# Minibinder variants against a PucR family regulator

The target was a PucR family transcriptional regulator from Micrococcaceae.

Target sequence: MSDLIDFTQGGASTAENWRERVLDGVGRRLDQMVASQEVTDFSGEAGRATVNAMADAVLRANRINDRLGAFYTTDRVRKVLGDVSRQAVSERVKNHRLLRVKTADGVVLFPAFQFINGAVAPGLQHLLSVLLGTGVDGWTVTYWLTARLAQLGESTALEVLASGDSDRIAELGKLAATDAAGWHAAA

Starting binder sequence: MSPEEFKREREEIVEEFEEYMRLVYKRRQAFGEYAPSTEEERRFVEYLRERMGRLMERYRRFLASQ

Structure prediction before any mutation:
Amino acid sequence: MSDLIDFTQGGASTAENWRERVLDGVGRRLDQMVASQEVTDFSGEAGRATVNAMADAVLRANRINDRLGAFYTTDRVRKVLGDVSRQAVSERVKNHRLLRVKTADGVVLFPAFQFINGAVAPGLQHLLSVLLGTGVDGWTVTYWLTARLAQLGESTALEVLASGDSDRIAELGKLAATDAAGWHAAA
Amino acid sequence: MSPEEFKREREEIVEEFEEYMRLVYKRRQAFGEYAPSTEEERRFVEYLRERMGRLMERYRRFLASQ
Repeated sequence: MSDLIDFTQGGASTAENWRERVLDGVGRRLDQMVASQEVTDFSGEAGRATVNAMADAVLRANRINDRLGAFYTTDRVRKVLGDVSRQAVSERVKNHRLLRVKTADGVVLFPAFQFINGAVAPGLQHLLSVLLGTGVDGWTVTYWLTARLAQLGESTALEVLASGDSDRIAELGKLAATDAAGWHAAA
Repeated sequence: MSPEEFKREREEIVEEFEEYMRLVYKRRQAFGEYAPSTEEERRFVEYLRERMGRLMERYRRFLASQ
């Protein structure tokens, strides 16, 4: 039987079972690192630093996954941008500076991944102007940003932006321009 | 695939997601936001994302071959 974590099990004890499996696995790996002398500082301070670094890594992984699928209402976006008016949000959408999507019954939503520190992420802003400028719907642009693409080495556009790798980001910009040209031909 | 076929298939994927969001949004809204919260919801979103990614790759290859 595999000791893989089963995320399909429900109930209140699912989180405890997940935690136990993770801790058991981490414990075995740490024992190996100690035996191989890869870890040699056993002070309480080193232990606390290690726990904090691991917790941070778990939080970052969960935030990235959750934020890729999270959506804000217009009222939440207004607060995030500094209590701007509904008109200010609408003008940003009209000018391709803000990514908006809608449900089949017309509810307006905004992918949460576009917001960093109360503003649309700067690297993303350029991509939005290029892609939304074609006239395609916001869902198409949302999928473009979040899909794993062979042209990006099975990374997403958002992962490339987050990497800070200037060469990869420049290639991403070229891909956006090429796709936008193709979308214009299909409009 | 032609530009017309690309547009049609792209719009089909978008319509599926718009209907998905119509069905689940009201059940999951909290604090002015929505996110998928079950494994079934996450798998469906990933499925549609993968379909769109493959469609875009097919269209890119078609355009490059012109």

Every structure and outcome here reflects a computed view of the interface, and none was measured at the bench.

## The binder's loop and flanking helices

Step 1 was G32T/A35L/Y59W. In the binder's loop, G32 shared a backbone hydrogen bond with target T73 and A35 rested on target A70. On helix 2, Y59 lay against target G182 and hydrogen-bonded to its backbone. The modelled interface deteriorated sharply, so the starting design remained the baseline. The variant could not be placed reliably. Crowding in the loop or loss of the tyrosine hydroxyl might have been responsible.

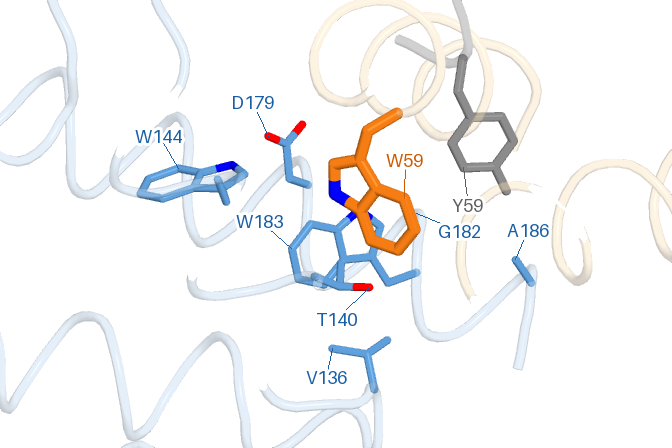
Y59W laid onto the earlier design's pose, with the old side chain gray, the new one orange, and target residues including G182, W183 and A186 blue. The close-ups each come from a single predicted structure, whose polar contacts are dashed; a bond that most other predictions lack is treated as absent in the text.

Step 2, G32N/Y34D/R49Y, changed G32 and Y34, whose backbones bonded to those of target T73 and F71, and helix 2's R49, which touched target Y143, T146 and A147 and hydrogen-bonded to T146. It scored far below the baseline. With no dependable pose, the loss could not be assigned to any one mutation.

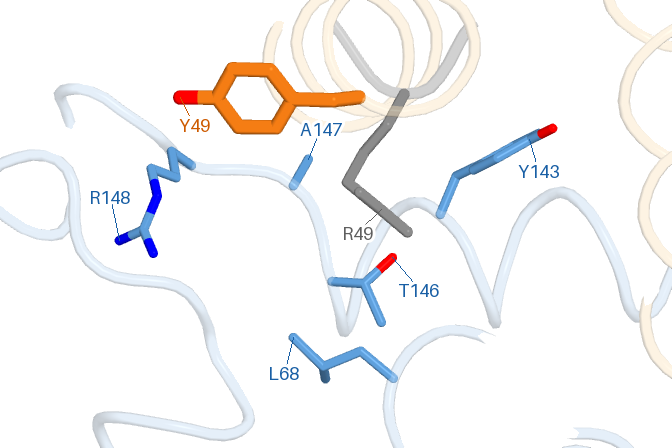
R49Y overlaid on the earlier pose, near target L68, Y143, T146 and A147.

Step 3 was R22Y/M52N/M56F. R22 on helix 1 lay against target A104 and D105, while on helix 2, M52 met target Y143 and M56 met target W144 and W183. The calculation strongly disfavored the set and left its placement uncertain. A polar asparagine or a rigid phenylalanine may have suited this aromatic surface less well than pliable methionines.

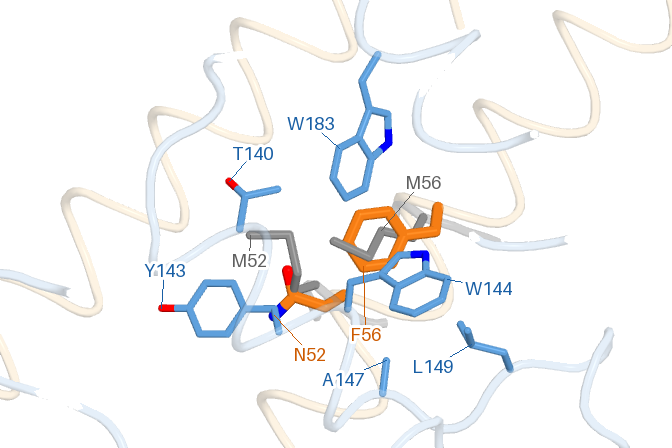
M56F and M52N beside target Y143, W144 and W183.

Step 4 introduced E18R/Y34D/E46D. E18 on helix 1 touched target T103, A104 and W139, with a backbone hydrogen bond to A104. Y34 bonded to the backbone of target F71, and E46 on helix 2 had no consistent partner. The variant came out ahead in the prediction and became the baseline.

The binder shifted position. R18 kept the glutamate's contacts, D34 only grazed target R63, and D46 formed a salt bridge with target R67. Binder R49 and E57 gained hydrogen bonds to the target's T146 backbone and Q151, respectively, though some packing on target Y143, W144 and A147 was lost. The new charge pair plausibly helped, but no mutation was isolated. Y34D had now appeared in both a favored and a disfavored set.

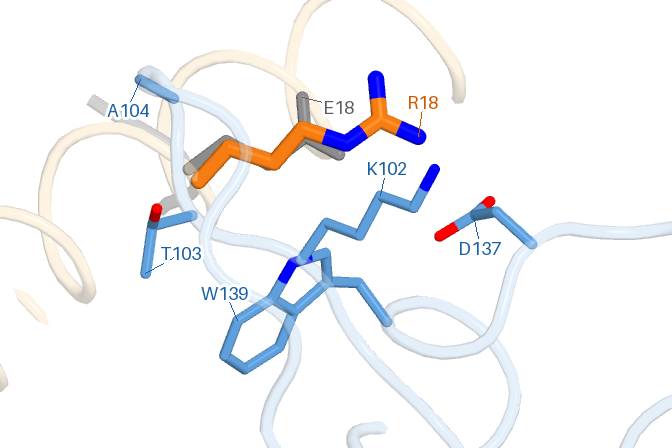
E18R with target T103, A104, D137 and W139.

## Helix 1 along target A104 and W139

Step 5, R18L/Y25M/M52F, replaced R18 beside target T103, A104 and W139, Y25 against the target's strand residues V107 and L109, and M52 against target Y143. It was computed to be highly unfavorable. No trustworthy pose emerged. All the new side chains were hydrophobic, which suggested that nonpolar character alone was not enough.

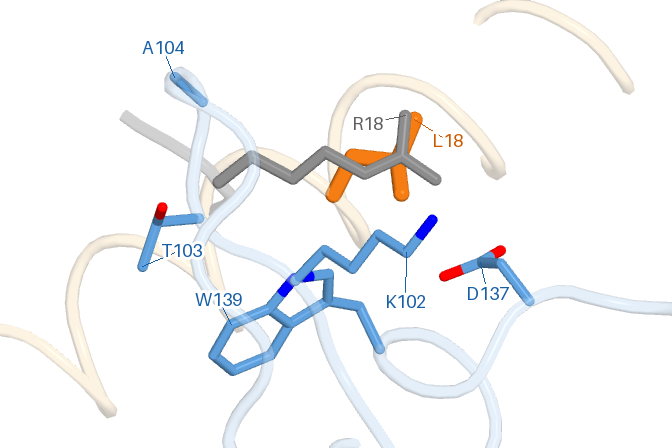
R18L set onto the earlier pose, by target T103, A104 and W139.

Step 6 was F17D/R18P/E19N. F17 leaned on target W139, R18 held its backbone bond to target A104, and E19 just brushed that alanine. The variant fell far behind the baseline. D17 made only glancing contact with target W139 and Y143, P18 touched A104 without the bond, and N19 had no lasting contact. Proline lacks an amide hydrogen and probably distorted the helix, while aspartate was likely a poor partner for aromatic rings.

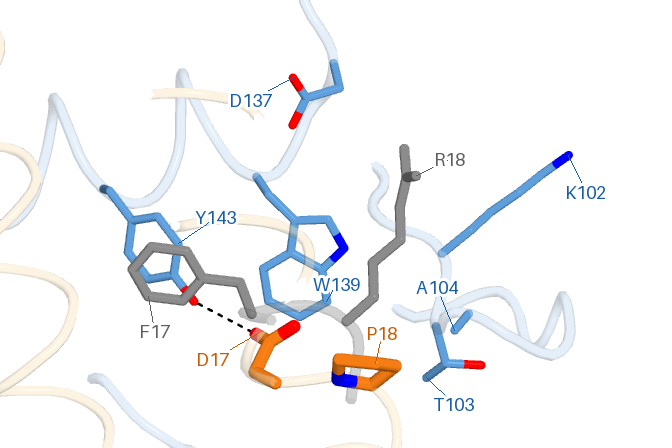
R18P and F17D near target A104, W139 and Y143.

## Around target G182, A186 and Y143

Step 7 made the single mutation Y59L, at the tyrosine that covered target G182 and bonded to its backbone. The modelled interface deteriorated greatly, and the binder had no reliable placement. Leucine offers neither a flat ring nor a hydroxyl, and either could have mattered against the exposed backbone of a glycine.

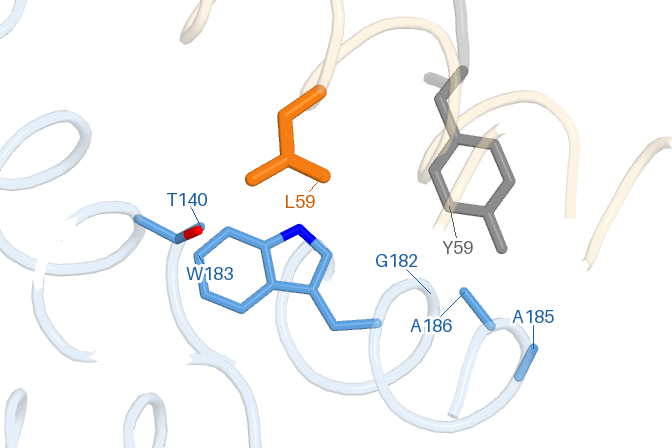
Y59L superposed on the earlier pose, with target G182, W183 and A186.

Step 8, M52V, shortened the side chain resting on target Y143. It scored below the baseline. V52 still reached Y143 and added target A147, but binder R49 lost its contact with Y143 and a hydrogen bond to target T146, and sat near the like-charged target R148. Binder R10 also lost its bond to target T140. These indirect costs apparently outweighed packing regained by binder F17 and M56.

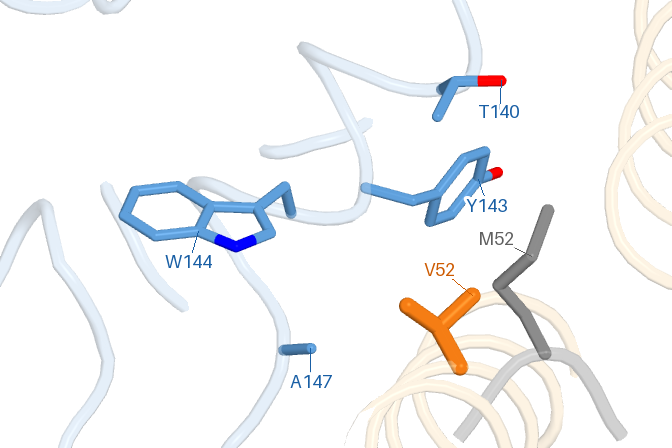
M52V among target T140, Y143, W144 and A147.

Step 9 was K7A, at a helix 1 lysine that only skimmed A186 and A187 at the target's C terminus. The calculation disfavored it heavily and gave no convincing pose. Such light contacts did not explain so large a loss.

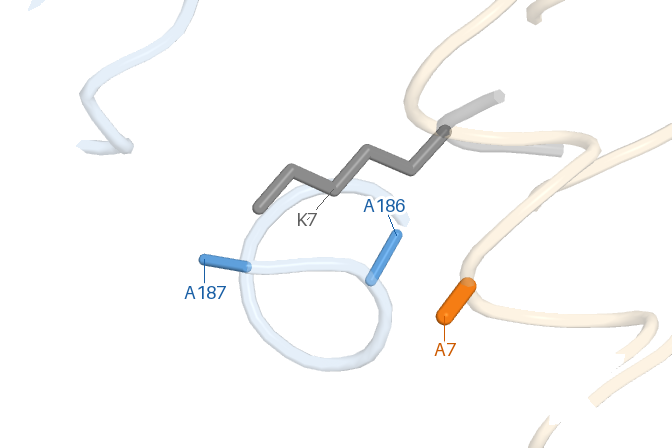
K7A laid onto the earlier pose, next to target A186 and A187.

Step 10, M52Y, returned to the methionine against target Y143. This variant came out far behind in the prediction. Its contacts could not be read with confidence, but the ring may have been too bulky. Together with the valine result, this suggested a site suited to a slender, flexible chain.

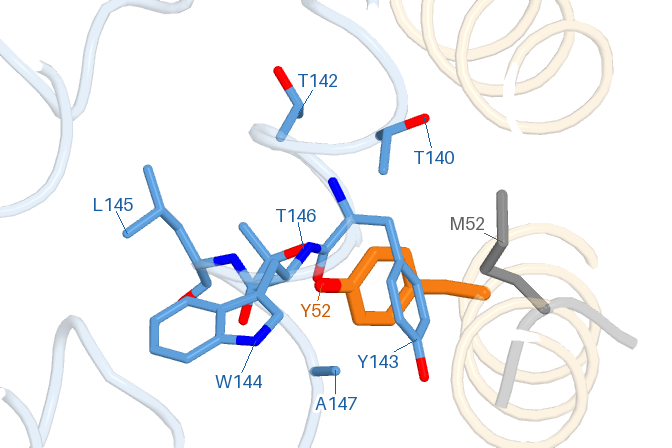
M52Y overlaid on the earlier pose, beside target Y143, W144 and A147.

## The polar contacts of helix 2

Step 11 combined R18H/D46L/E57Y. R18 lay across target T103, A104 and W139, D46 paired with target R67, and E57 hydrogen-bonded to target Q151. The set was computed to be very unfavorable, and its pose was unresolved. Leucine cannot form the salt bridge, which was one possible cause alongside the other two mutations.

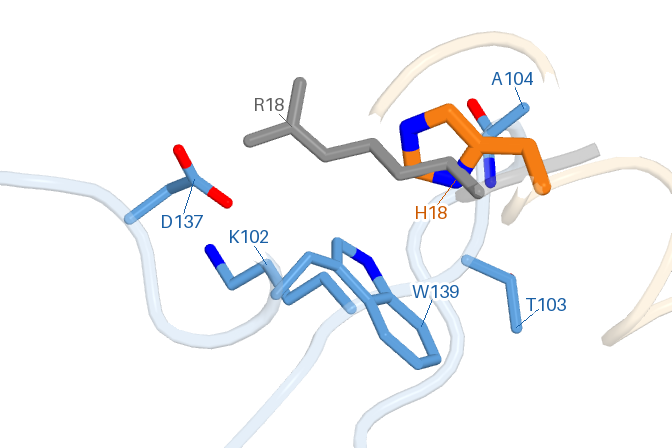
R18H with target T103, A104, D137 and W139.

Step 12 was F17V/Y59W/R60F. F17 contacted target W139, Y59 bonded to target G182, and R60 touched target Q151 while forming a salt bridge with target D179. The result scored far below the baseline. On the target, V17 reached W139 and Y143, W59 met G182 and A186, and F60 met Q151, L175 and T178. The G182 bond and D179 salt bridge were gone, as were hydrogen bonds from binder R49 and E57. Added nonpolar contact seemingly did not repay those losses.

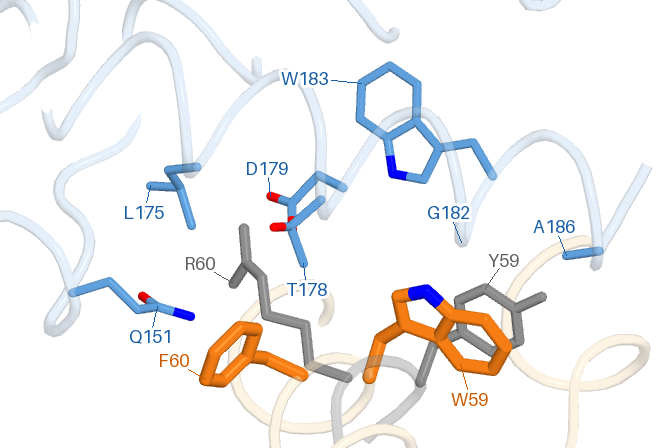
R60F and Y59W near target Q151, L175, D179 and G182.

## Binder position 49 and the length of helix 1

Step 13, R49H, replaced the arginine that lay on target Y143 and T146 and hydrogen-bonded to the threonine's side chain and backbone. The modelled interface deteriorated severely, leaving no credible pose. Histidine may have been too short to keep those bonds and too polar to compensate through packing.

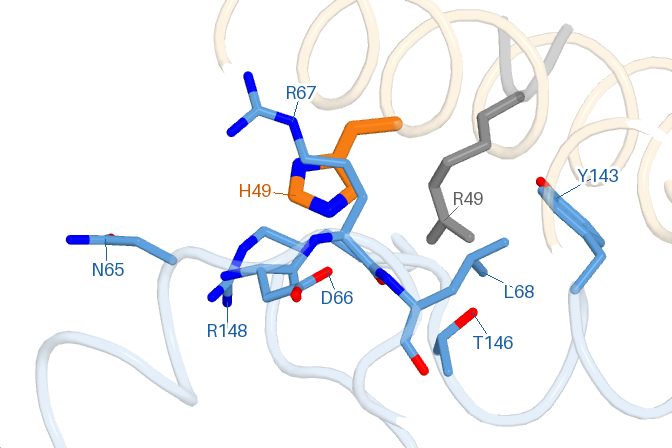
R49H set onto the earlier pose, with target R67, L68, Y143 and T146.

Step 14 was R10G/D46P/L63V. On helix 1, R10 touched target V136, formed a salt bridge with target D137 and hydrogen-bonded to target T140. On helix 2, D46 paired with target R67 and L63 rested on target G182. The combination was strongly disfavored by the calculation. G10 and P46 held no stable contacts, V63 scarcely reached G182, and the binder shifted, with R49 losing its hold on target T146. Besides removing contacts, glycine and proline could each have weakened a helix.

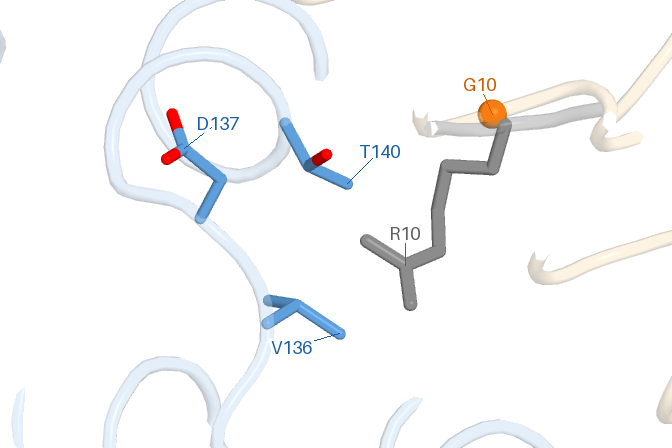
R10G facing target V136, D137 and T140.

Step 15, R49F, again changed the arginine lying on target Y143 and bonded to target T146. The modelled interface improved greatly, and this variant became the baseline. F49 gave up the hydrogen bonds but nestled against target R67, L68, Y143, T146 and A147, and binder F17 regained contact with Y143. A nonpolar ring probably filled this largely hydrophobic patch better than arginine or histidine, and it removed a positive charge near target R67 and R148. Tyrosine had been tried here only alongside loop mutations, so its own effect remained unknown.

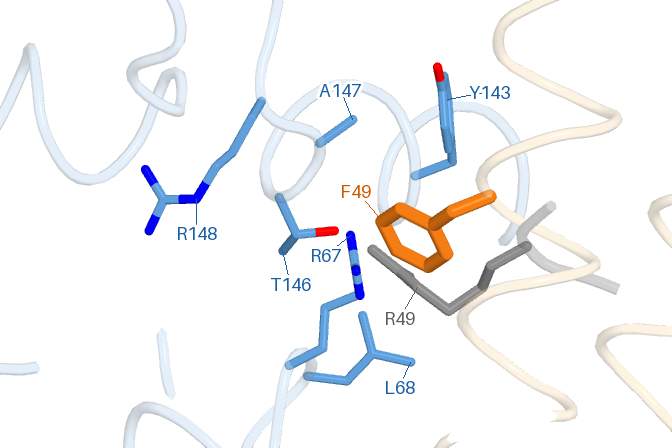
R49F among target R67, L68, Y143, T146 and A147.

Step 16 applied K7A to the new baseline, where K7 still only brushed target A186 and A187. It came out behind, though by less than in step 9. A7 grazed A186 alone. Elsewhere, binder R10 lost target V136, F17 lost target Y143, and R28 lost a hydrogen bond to the backbone of target G69. The lysine's contribution may have been indirect, since its own contacts explained little.

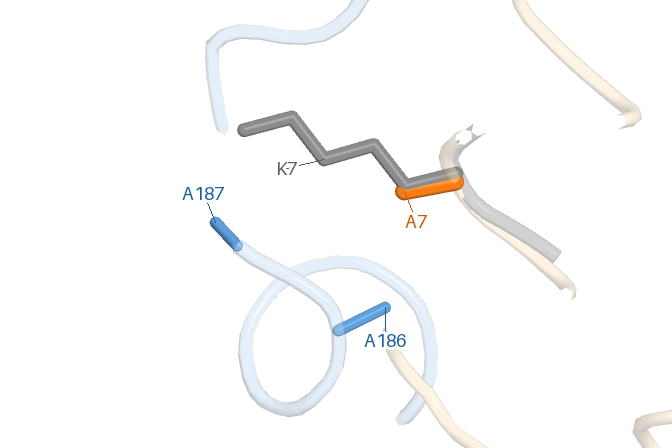
K7A beside target A186 and A187.

Step 17 was R22H, at the helix 1 arginine lying against target A104 and D105. It scored about level with the baseline and was not carried forward. H22 traded that packing for a hydrogen bond to D105, apparently an even exchange.

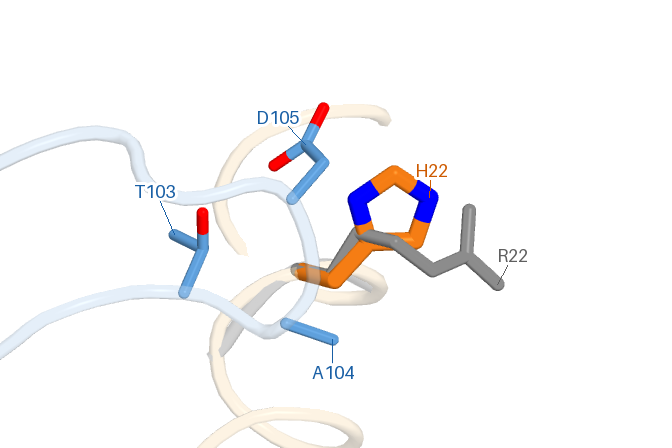
R22H with target T103, A104 and D105.

## The whole interface

The best design carried E18R/Y34D/E46D/R49F. It scored far above the start, and its interface was predicted with confidence.

Final binder sequence: MSPEEFKREREEIVEEFREYMRLVYKRRQAFGEDAPSTEEERRFVDYLFERMGRLMERYRRFLASQ

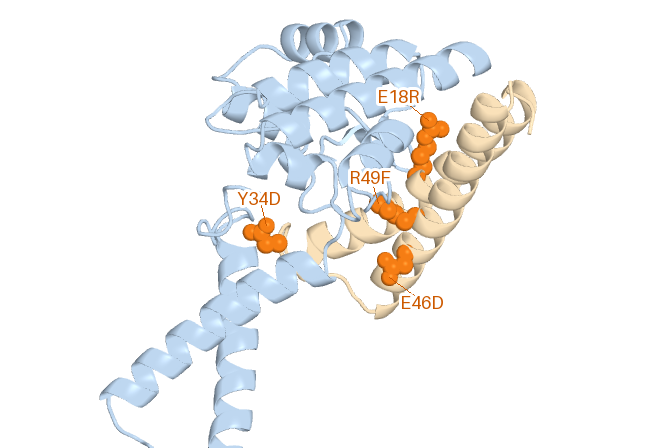
The final complex, with the target pale blue, the binder pale orange, and side chains that differ from the start as orange spheres.

The predictions favored a hydrophobic core on the target's aromatic surface. The clearest preference was for phenylalanine at binder position 49, against target L68, Y143 and A147. Beside it, flexible methionine at 52 was preferred to valine or tyrosine. Binder F17 and M21 covered target W139, F6 and M56 met target W183, and Y25 lay on target V107 and L109, although none of these was varied alone. At 59, the calculation favored tyrosine, which could both cover target G182 and bond to its backbone.

Around that core, the favored design paired opposite charges: binder D46 with target R67, R60 with target D179, R28 with target D66, E33 with target R76 and, in the final model, R18 with target D137. Their individual worth was not established. Lysine was preferred to alanine at binder position 7 despite its slight contact, whereas position 22 accepted arginine or histidine.

The predictions argued against histidine at 49 and leucine at 59. On the less direct evidence of combined mutations, they also disfavored introducing proline or glycine into the helices, placing small polar residues against the target's aromatic rings, and exchanging salt bridges for hydrophobic bulk.